Scientist: The target is the 14 kDa phosphohistidine phosphatase, with this sequence: MANSAEVDDKNYHILNSFTDVDIDESGTFKYILIKLTDRRSSSSKFIVRGYSWASYHADILDRLTASFEAASLTVECVGGGRIRRNENEILVYGYSTGFGRADHTITAERLRKAFPTLKISYSNDGY

The starting binder is a nanobody: QVQLQESGGGLVQAGGSLRLSCAASGNIRRNNFMGWYRQAPGKEREFVAAIIGDVYTAYADSVKGRFTISRDNAKNTVYLQMNSLKPEDTAVYYCASTAGIYWGQGTQVTVSS

Folding the sequences together gives this model.
């Protein structure tokens, strides 16, 4: 019988080591939707990353790529947009000129799970 | 938000050892990636080592076998043990979290021949 520590180790997936959502606490800022794929298992997930320091959507991807590749993950930006966030709500909208519009419904789903007390909405309008 | 503070840099002769520390505070548990990067004068910042979750470590080829990354989760601190140091390891070493989103201010490592 595998003990519970061995079962936990065998069920540990590197994808679980990266949170689904990391975004700034307030303001209006660029975001990208990323598909991470574990090269060993071919399992994948979508993650949301958005930061006020990013002048371009590509700046976010550029800062993250080496670290995800060190974790043996394939990193794919599947679009971008903007997030407007305050204490009560998050609006997801816009697009990236370089990566195209993210599927904001995926982003909104992740945000609702991460911030269950905030009003989460999206729009395919704007920039 | 994550705040990072490095320590342990200094001057060391080639062949010697140093241990760098990085203390993290803030919401570090949402981002299980902790790593070290370095930048030599006139060169781009490069990846050195990372510890991801409790089970994965990764190293740049240039440091494999010589450097070891570890963490103390109770102290939210990551360590870089650097053995068999070479002049080529001379750089400012930066601690990073959240896959490179948050950075410390850096600590200088100088390896003399």
């Amino acid at each position: 019988m595998a003990n519970s520590a061995e079962v936990d180790d065998k069920n540990y997936h590197i994808l679980n080591s990266f949170t689904d959502v990391d975004i700034d606490e307030s303001g209006t800022f660029k975001y990208i939707l990323i598909k991470l794929t574990d090269r060993r298992s071919s399992s994948s997930k979508f993650i949301v990353r958005g930061y006020s320091w990013a002048s371009y959507h590509a700046d976010i991807l550029d800062r993250l790529t080496a670290s995800f590749e060190a974790a043996s993950l394939t990193v794919e930006c599947v679009g971008g947009g903007r997030i407007r966030r305050n204490e009560n709500e998050i609006l997801v909208y816009g697009y990236s000129t370089g990566f195209g519009r993210a599927d904001h419904t995926i982003t909104a789903e992740r945000l609702r799970k991460a911030f269950p007390t905030l009003k989460i909405s999206y729009s395919n309008d704007g920039y | 938000q994550v705040q990072l503070q490095e320590s342990g840099g200094g001057l060391v002769q080639a062949g010697g050892s140093l241990r760098l520390s990085c203390a993290a505070s803030g919401n570090i548990r949402r981002n299980n990636f902790m790593g070290w990067y370095r930048q030599a004068p006139g060169k781009e910042r490069e990846f050195v080592a990372a510890i991801i979750g409790d089970v994965y470590t990764a190293y740049a080829d240039s440091v494999k076998g010589r450097f070891t990354i570890s963490r103390d989760n109770a102290k939210n601190t990551v360590y870089l043990q650097m053995n068999s140091l070479k002049p080529e390891d001379t750089a400012v070493y930066y601690c990073a979290s959240t896959a490179g989103i948050y950075w410390g201010q850096g600590t200088q490592v100088t390896v003399s021949s």

Where does it sit, numbering each chain sequentially instead of by an antibody scheme?

Colleague: All structures and binding effects here are predictions, with nothing measured. The site spans the target's stretch from Y12 to E25, strand and loop residues R49, Y51 and W53, and the helix from R63 to A71. The binder's F33 in CDR1 rests on target F18 and S67, while I52 and Y56 in CDR2 cover target I14. In CDR3, A99 and I101 hydrogen-bond through their backbone to the helix, and I101 lies against target Y51, W53 and L64. Framework Y37 and F47 also meet the helix.

Scientist: What do N32D in CDR1, A58I in CDR2 and T98N in CDR3 do together?

Colleague: The modelled interaction gets much stronger, and this mutant becomes the running best. N98 hydrogen-bonds to target D22, which threonine only grazed, and the larger I58 reaches target A71 as well as A70. D32 trades packing on target S17 for glancing contacts that include R49. Binder R29 gains a salt bridge to target D22, while I52 leaves target I14. No single mutation can take the credit.

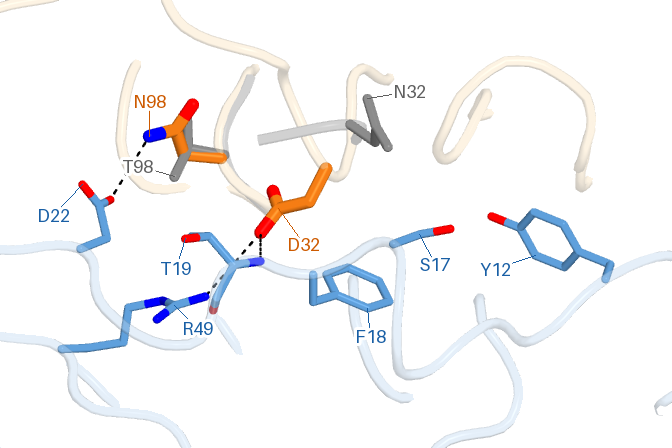
N32D and T98N near target S17, D22 and R49, with old side chains gray, new ones orange and target residues blue. Throughout, dashed lines are the polar contacts of just the one model drawn; the text counts only contacts that most of the models share.

Scientist: How about N27D and R29P in CDR1, with A99P in CDR3?

Colleague: That ranks far lower than the running best, with no reliable pose. N27 had hydrogen-bonded to target E25, which an aspartate might repel. Proline cannot keep R29's salt bridge, and it lacks the backbone NH that A99 may use to bond with target S67.

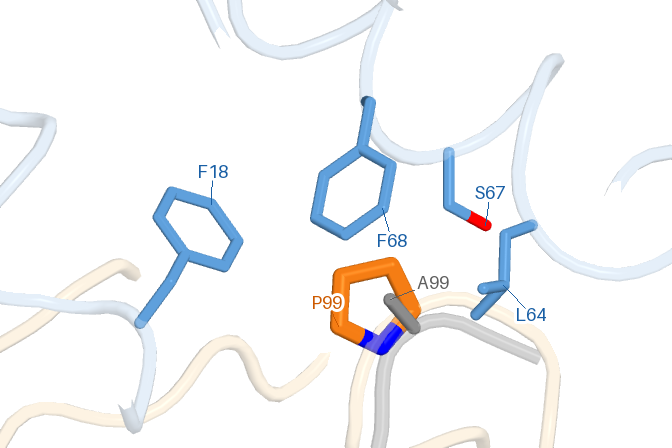
A99P beside target F18, L64, S67 and F68.

Scientist: And N31I alone, in CDR1?

Colleague: It is predicted to be very damaging. Neither side chain holds a steady contact with the target, but binder R29 loses its salt bridge to target D22. An indirect effect on the loop's shape is plausible.

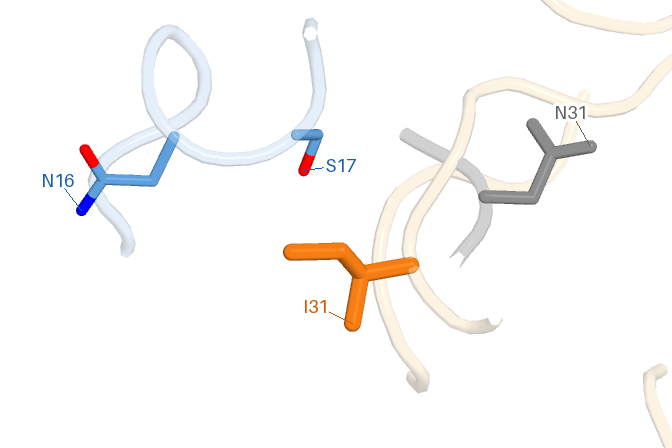
N31I near target N16 and S17, with the old binder laid onto the new pose.

Scientist: What if we combine D32N with V55S and I58A in CDR2?

Colleague: Affinity is expected to fall sharply. Two of these restore starting residues: N32 returns to target S17, and A58 loses target A71. S55 only brushes target D8. Binder Y56 gains contacts with target A71 and S72, apparently too little to compensate.

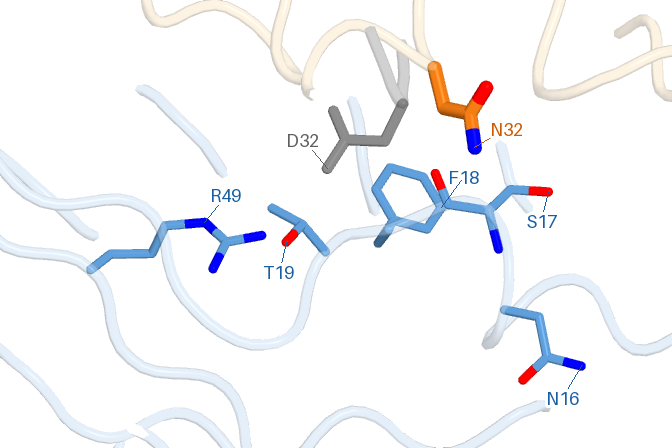
D32N among target S17, F18, T19 and R49.

Scientist: Take R29L, G53Y and A99D, one in each CDR.

Colleague: The modelled interaction becomes far weaker, and the binder has no dependable placement. Leucine cannot form R29's salt bridge, and tyrosine adds bulk where glycine had no steady contact. Aspartate puts a charge where A99 touched target F68, which may be costly in such a nonpolar spot.

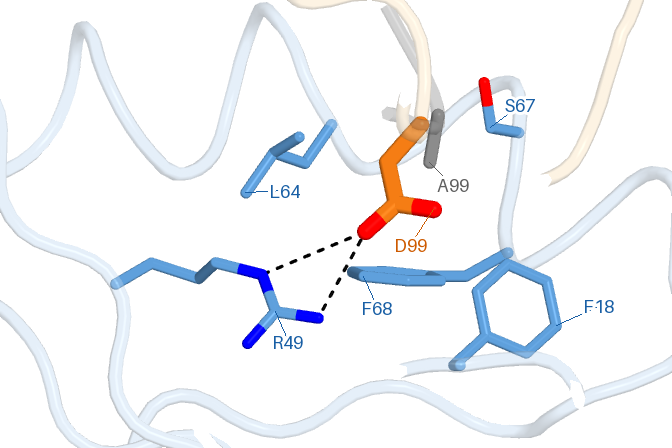
A99D near target F18, L64, S67 and F68.

Scientist: What about G53R and Y56L in CDR2, plus I101V in CDR3?

Colleague: This mutant ranks lower. R53 picks up target S17 and binder A99 reaches target F18, but L56 gives up target I14 and the shorter V101 loses target W53. The R29 salt bridge goes too. Reduced nonpolar coverage may be part of the cost.

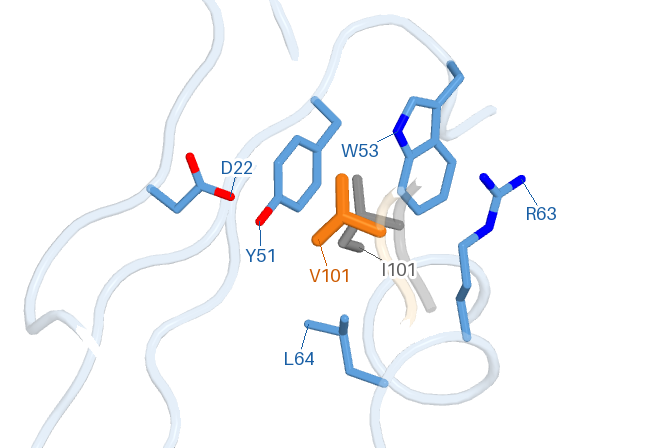
I101V beside target Y51, W53, R63 and L64.

Scientist: How does F33Q in CDR1 fare with A99S and Y102W in CDR3?

Colleague: The set is expected to reduce affinity. Q33 bonds to the backbone of target S17 and keeps F18, but leaves S67. S99 bonds to target R49 instead of S67, and W102 merely skims the target. The pose shifts, and framework Y37 also loses its bond to target S67, so the new polar contacts seem a poor trade for that hold on the helix.

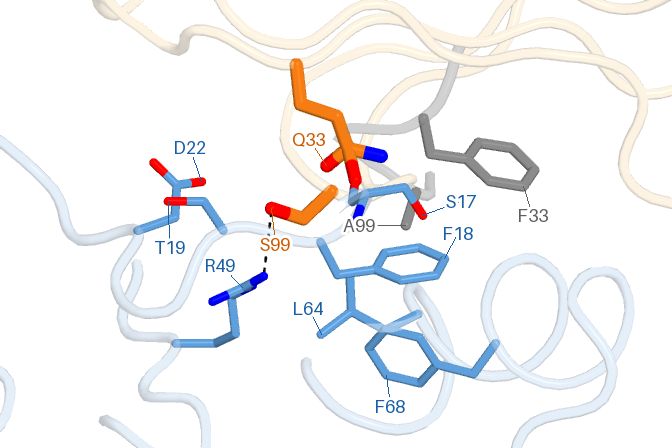
A99S and F33Q near target S17, F18, R49 and F68.

Scientist: Consider R30T in CDR1, with I52V and V55S in CDR2.

Colleague: These are predicted to be advantageous, and all three enter the running best. R30 had no steady contact, whereas T30 hydrogen-bonds to target D22, even as R29's salt bridge to it disappears. V52 touches target I14 as well as F18, and S55 stays clear. The gain may come from either new contact.

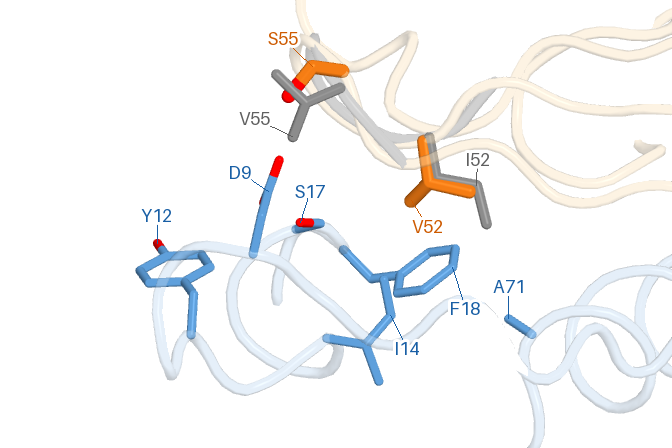
I52V and V55S near target Y12, I14 and F18.

Scientist: What does N31I do in this background?

Colleague: It ranks below the running best. Position 31 again has no steady contact before or after, and this time binder N27 loses its bond to target E25. Both results suggest that the asparagine supports CDR1's conformation.

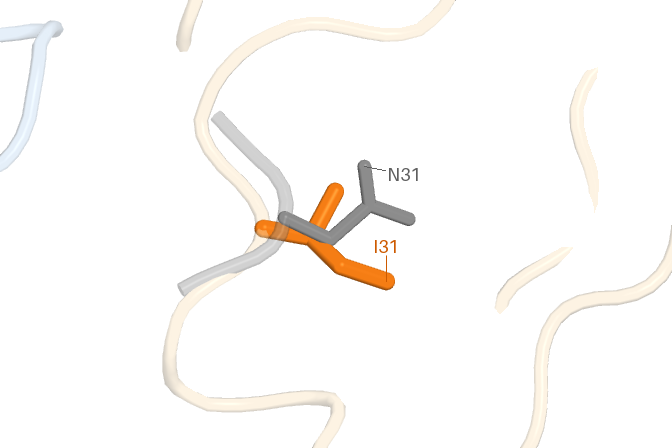
N31I, with no target residue close enough to be drawn.

Scientist: And D32N by itself?

Colleague: The modelled interaction weakens. In the running best, D32 lies against target F18, bonds to the backbone of T19 and forms a salt bridge with R49. Neutral N32 has only a bond to the backbone of target S17, and binder V52 and A99 lose their contacts with target F18 and F68. Since the two side chains are similar in size, the charge probably matters.

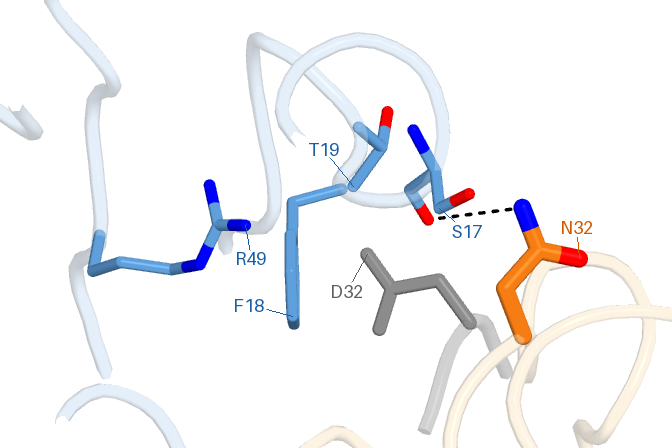
D32N beside target S17, F18, T19 and R49.

Scientist: What happens with R29S alone, in CDR1?

Colleague: It is expected to enhance affinity and joins the running best. R29, no longer paired with target D22, sat close to target R85. Serine makes no steady contact, so the likely benefit is relief from repulsion between two positive charges.

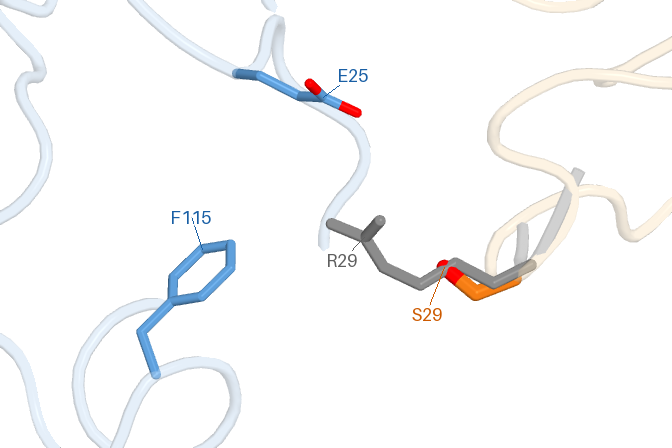
R29S with target E25 and F115.

Scientist: How about I28T, V52I and N98T, across the three CDRs?

Colleague: They are predicted to be damaging. Position 28 stays out of steady contact, and I52 touches the same target residues as valine, I14 and F18. T98 rests against target D22 without asparagine's hydrogen bond, and Y37 loses its bond to the backbone of target S67. Those missing bonds are the likeliest explanation.

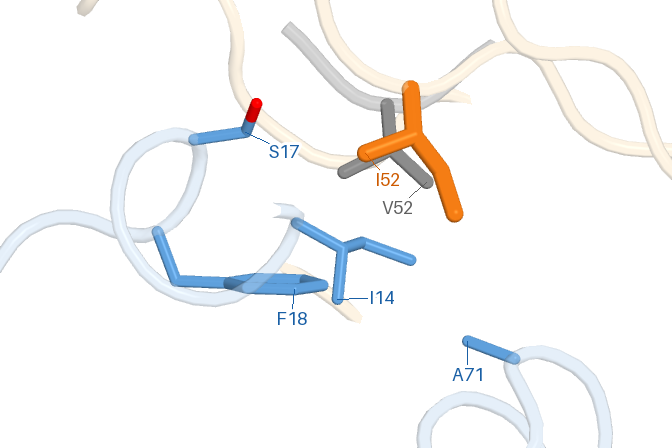
V52I near target I14, F18 and A71.

Scientist: Suppose we make T30A, G53L and I101M.

Colleague: That mutant ranks much lower, and its pose is uncertain. Alanine lacks the hydroxyl that T30 offers target D22. Leucine may crowd target S17, which G53 just grazes, and flexible methionine may fit target Y51, W53 and L64 less well than isoleucine.

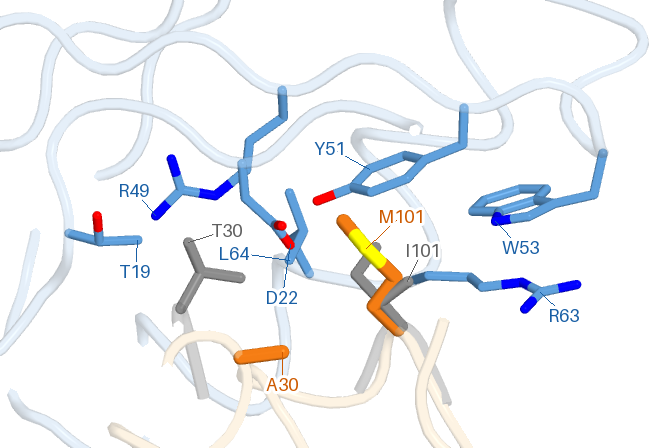
I101M and T30A near target D22, Y51, W53 and L64, with the mutant laid onto the earlier pose.

Scientist: And D32N with N98G and G100N in CDR3?

Colleague: A large drop in affinity is expected, with no trustworthy pose. The mutations remove the charge that pairs with target R49 and one side chain that bonds to target D22. They also add bulk where G100 skims target R63 and S67.

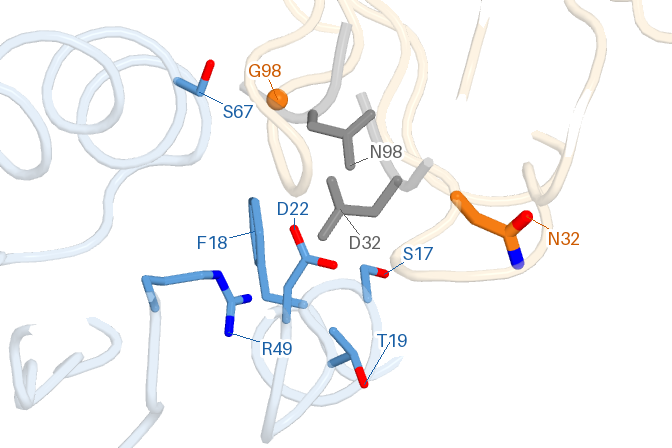
D32N and N98G near target T19, D22 and R49.

Scientist: What of V52K, G53S and I58F, all in CDR2?

Colleague: The modelled interaction is much weaker, and the binder sits differently. K52 loses valine's contacts with target I14 and F18, and S53 holds none. F58 lands on target Y12, I14 and S17 instead of A70 and A71. A charge on the nonpolar patch or a bulky ring against the helix could have displaced the binder.

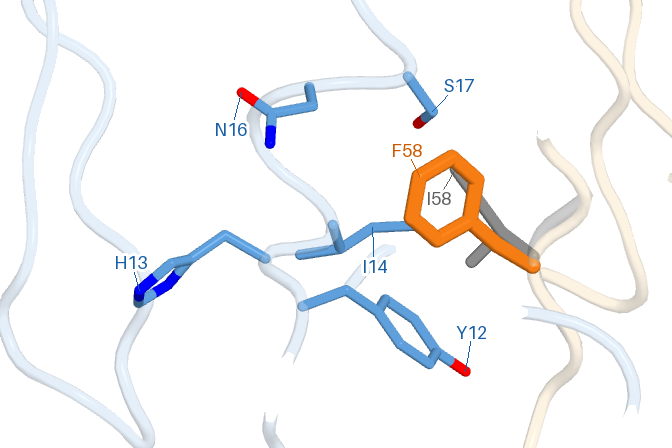
I58F near target Y12, I14 and S17, with the old binder laid onto the new pose.

Scientist: How do T30R, D32E and G100N compare?

Colleague: They are predicted to be highly damaging, and no convincing pose emerges. Arginine replaces the threonine that touched target T19 and bonded to D22. Glutamate keeps the charge but may be too long to engage both target T19 and R49. With G100 also changed, the causes cannot be separated.

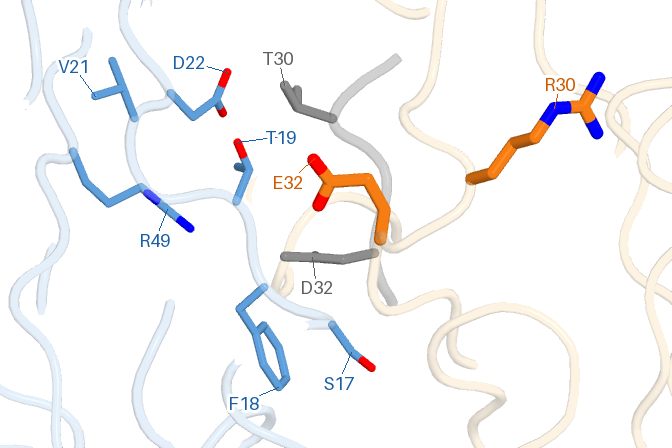
D32E and T30R near target T19, D22 and R49.

Scientist: What about V52I, G53Y and G100R?

Colleague: This combination ranks far lower, without a settled pose. Isoleucine has already fitted against target I14 and F18, so suspicion falls on the lost glycines. Tyrosine may crowd target S17, and arginine brings bulk and a like charge near target R63.

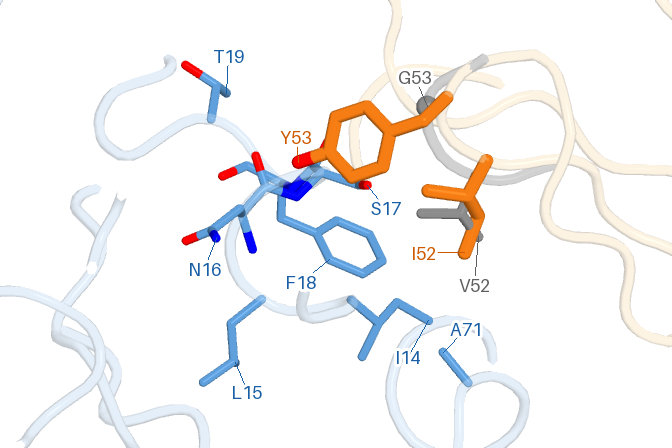
V52I and G53Y near target I14, S17 and F18, with the mutant laid onto the earlier pose.

Scientist: And Y56S and I58M in CDR2, with G100R?

Colleague: Predicted affinity falls steeply, and the binder's position is again unclear. Serine removes the ring that covered target I14, methionine changes the fit against target A70 and A71, and R100 could again clash with the helix.

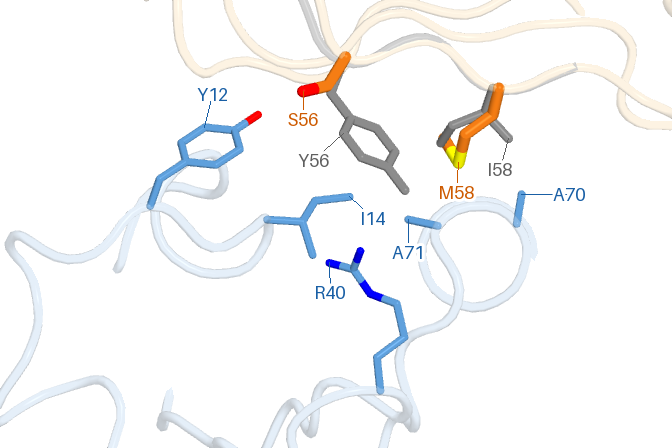
I58M and Y56S near target I14, A70 and A71, with the mutant laid onto the earlier pose.

Scientist: Which design comes out best overall?

Colleague: The one carrying R29S, R30T, N32D, I52V, V55S, A58I and T98N. It ranks far higher than the start and has a confidently predicted interface: QVQLQESGGGLVQAGGSLRLSCAASGNISTNDFMGWYRQAPGKEREFVAAIVGDSYTIYADSVKGRFTISRDNAKNTVYLQMNSLKPEDTAVYYCASNAGIYWGQGTQVTVSS

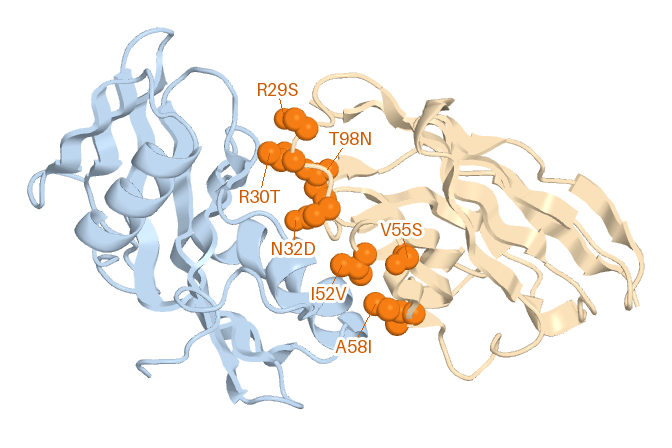
The final complex, with the target pale blue, the binder pale orange and side chains that differ from the start as orange spheres.

Scientist: So what does this target want from a binder?

Colleague: The predictions favor nonpolar coverage alongside a few well-placed polar bonds. Binder F33, V52 and Y56 cover target I14 and F18, F47 and I58 lie on target A70 and A71, and I101 fills the surface formed by target Y51, W53 and L64. Y37 and the backbone of A99 and I101 hold the helix at target S67 and R63. On the polar side, they favor aspartate at binder position 32 for target R49, and neutral hydrogen-bond donors, T30 and N98, for target D22, with N27 meeting target E25.

Single mutations give the clearest advice: keep D32's charge, avoid isoleucine in place of N31, and prefer serine to arginine at 29 once T30 engages target D22. The predictions also argue against replacing G53, A99 or G100, shrinking Y56 or I101, and putting a charge at 52, though those changes only appear in combination with others.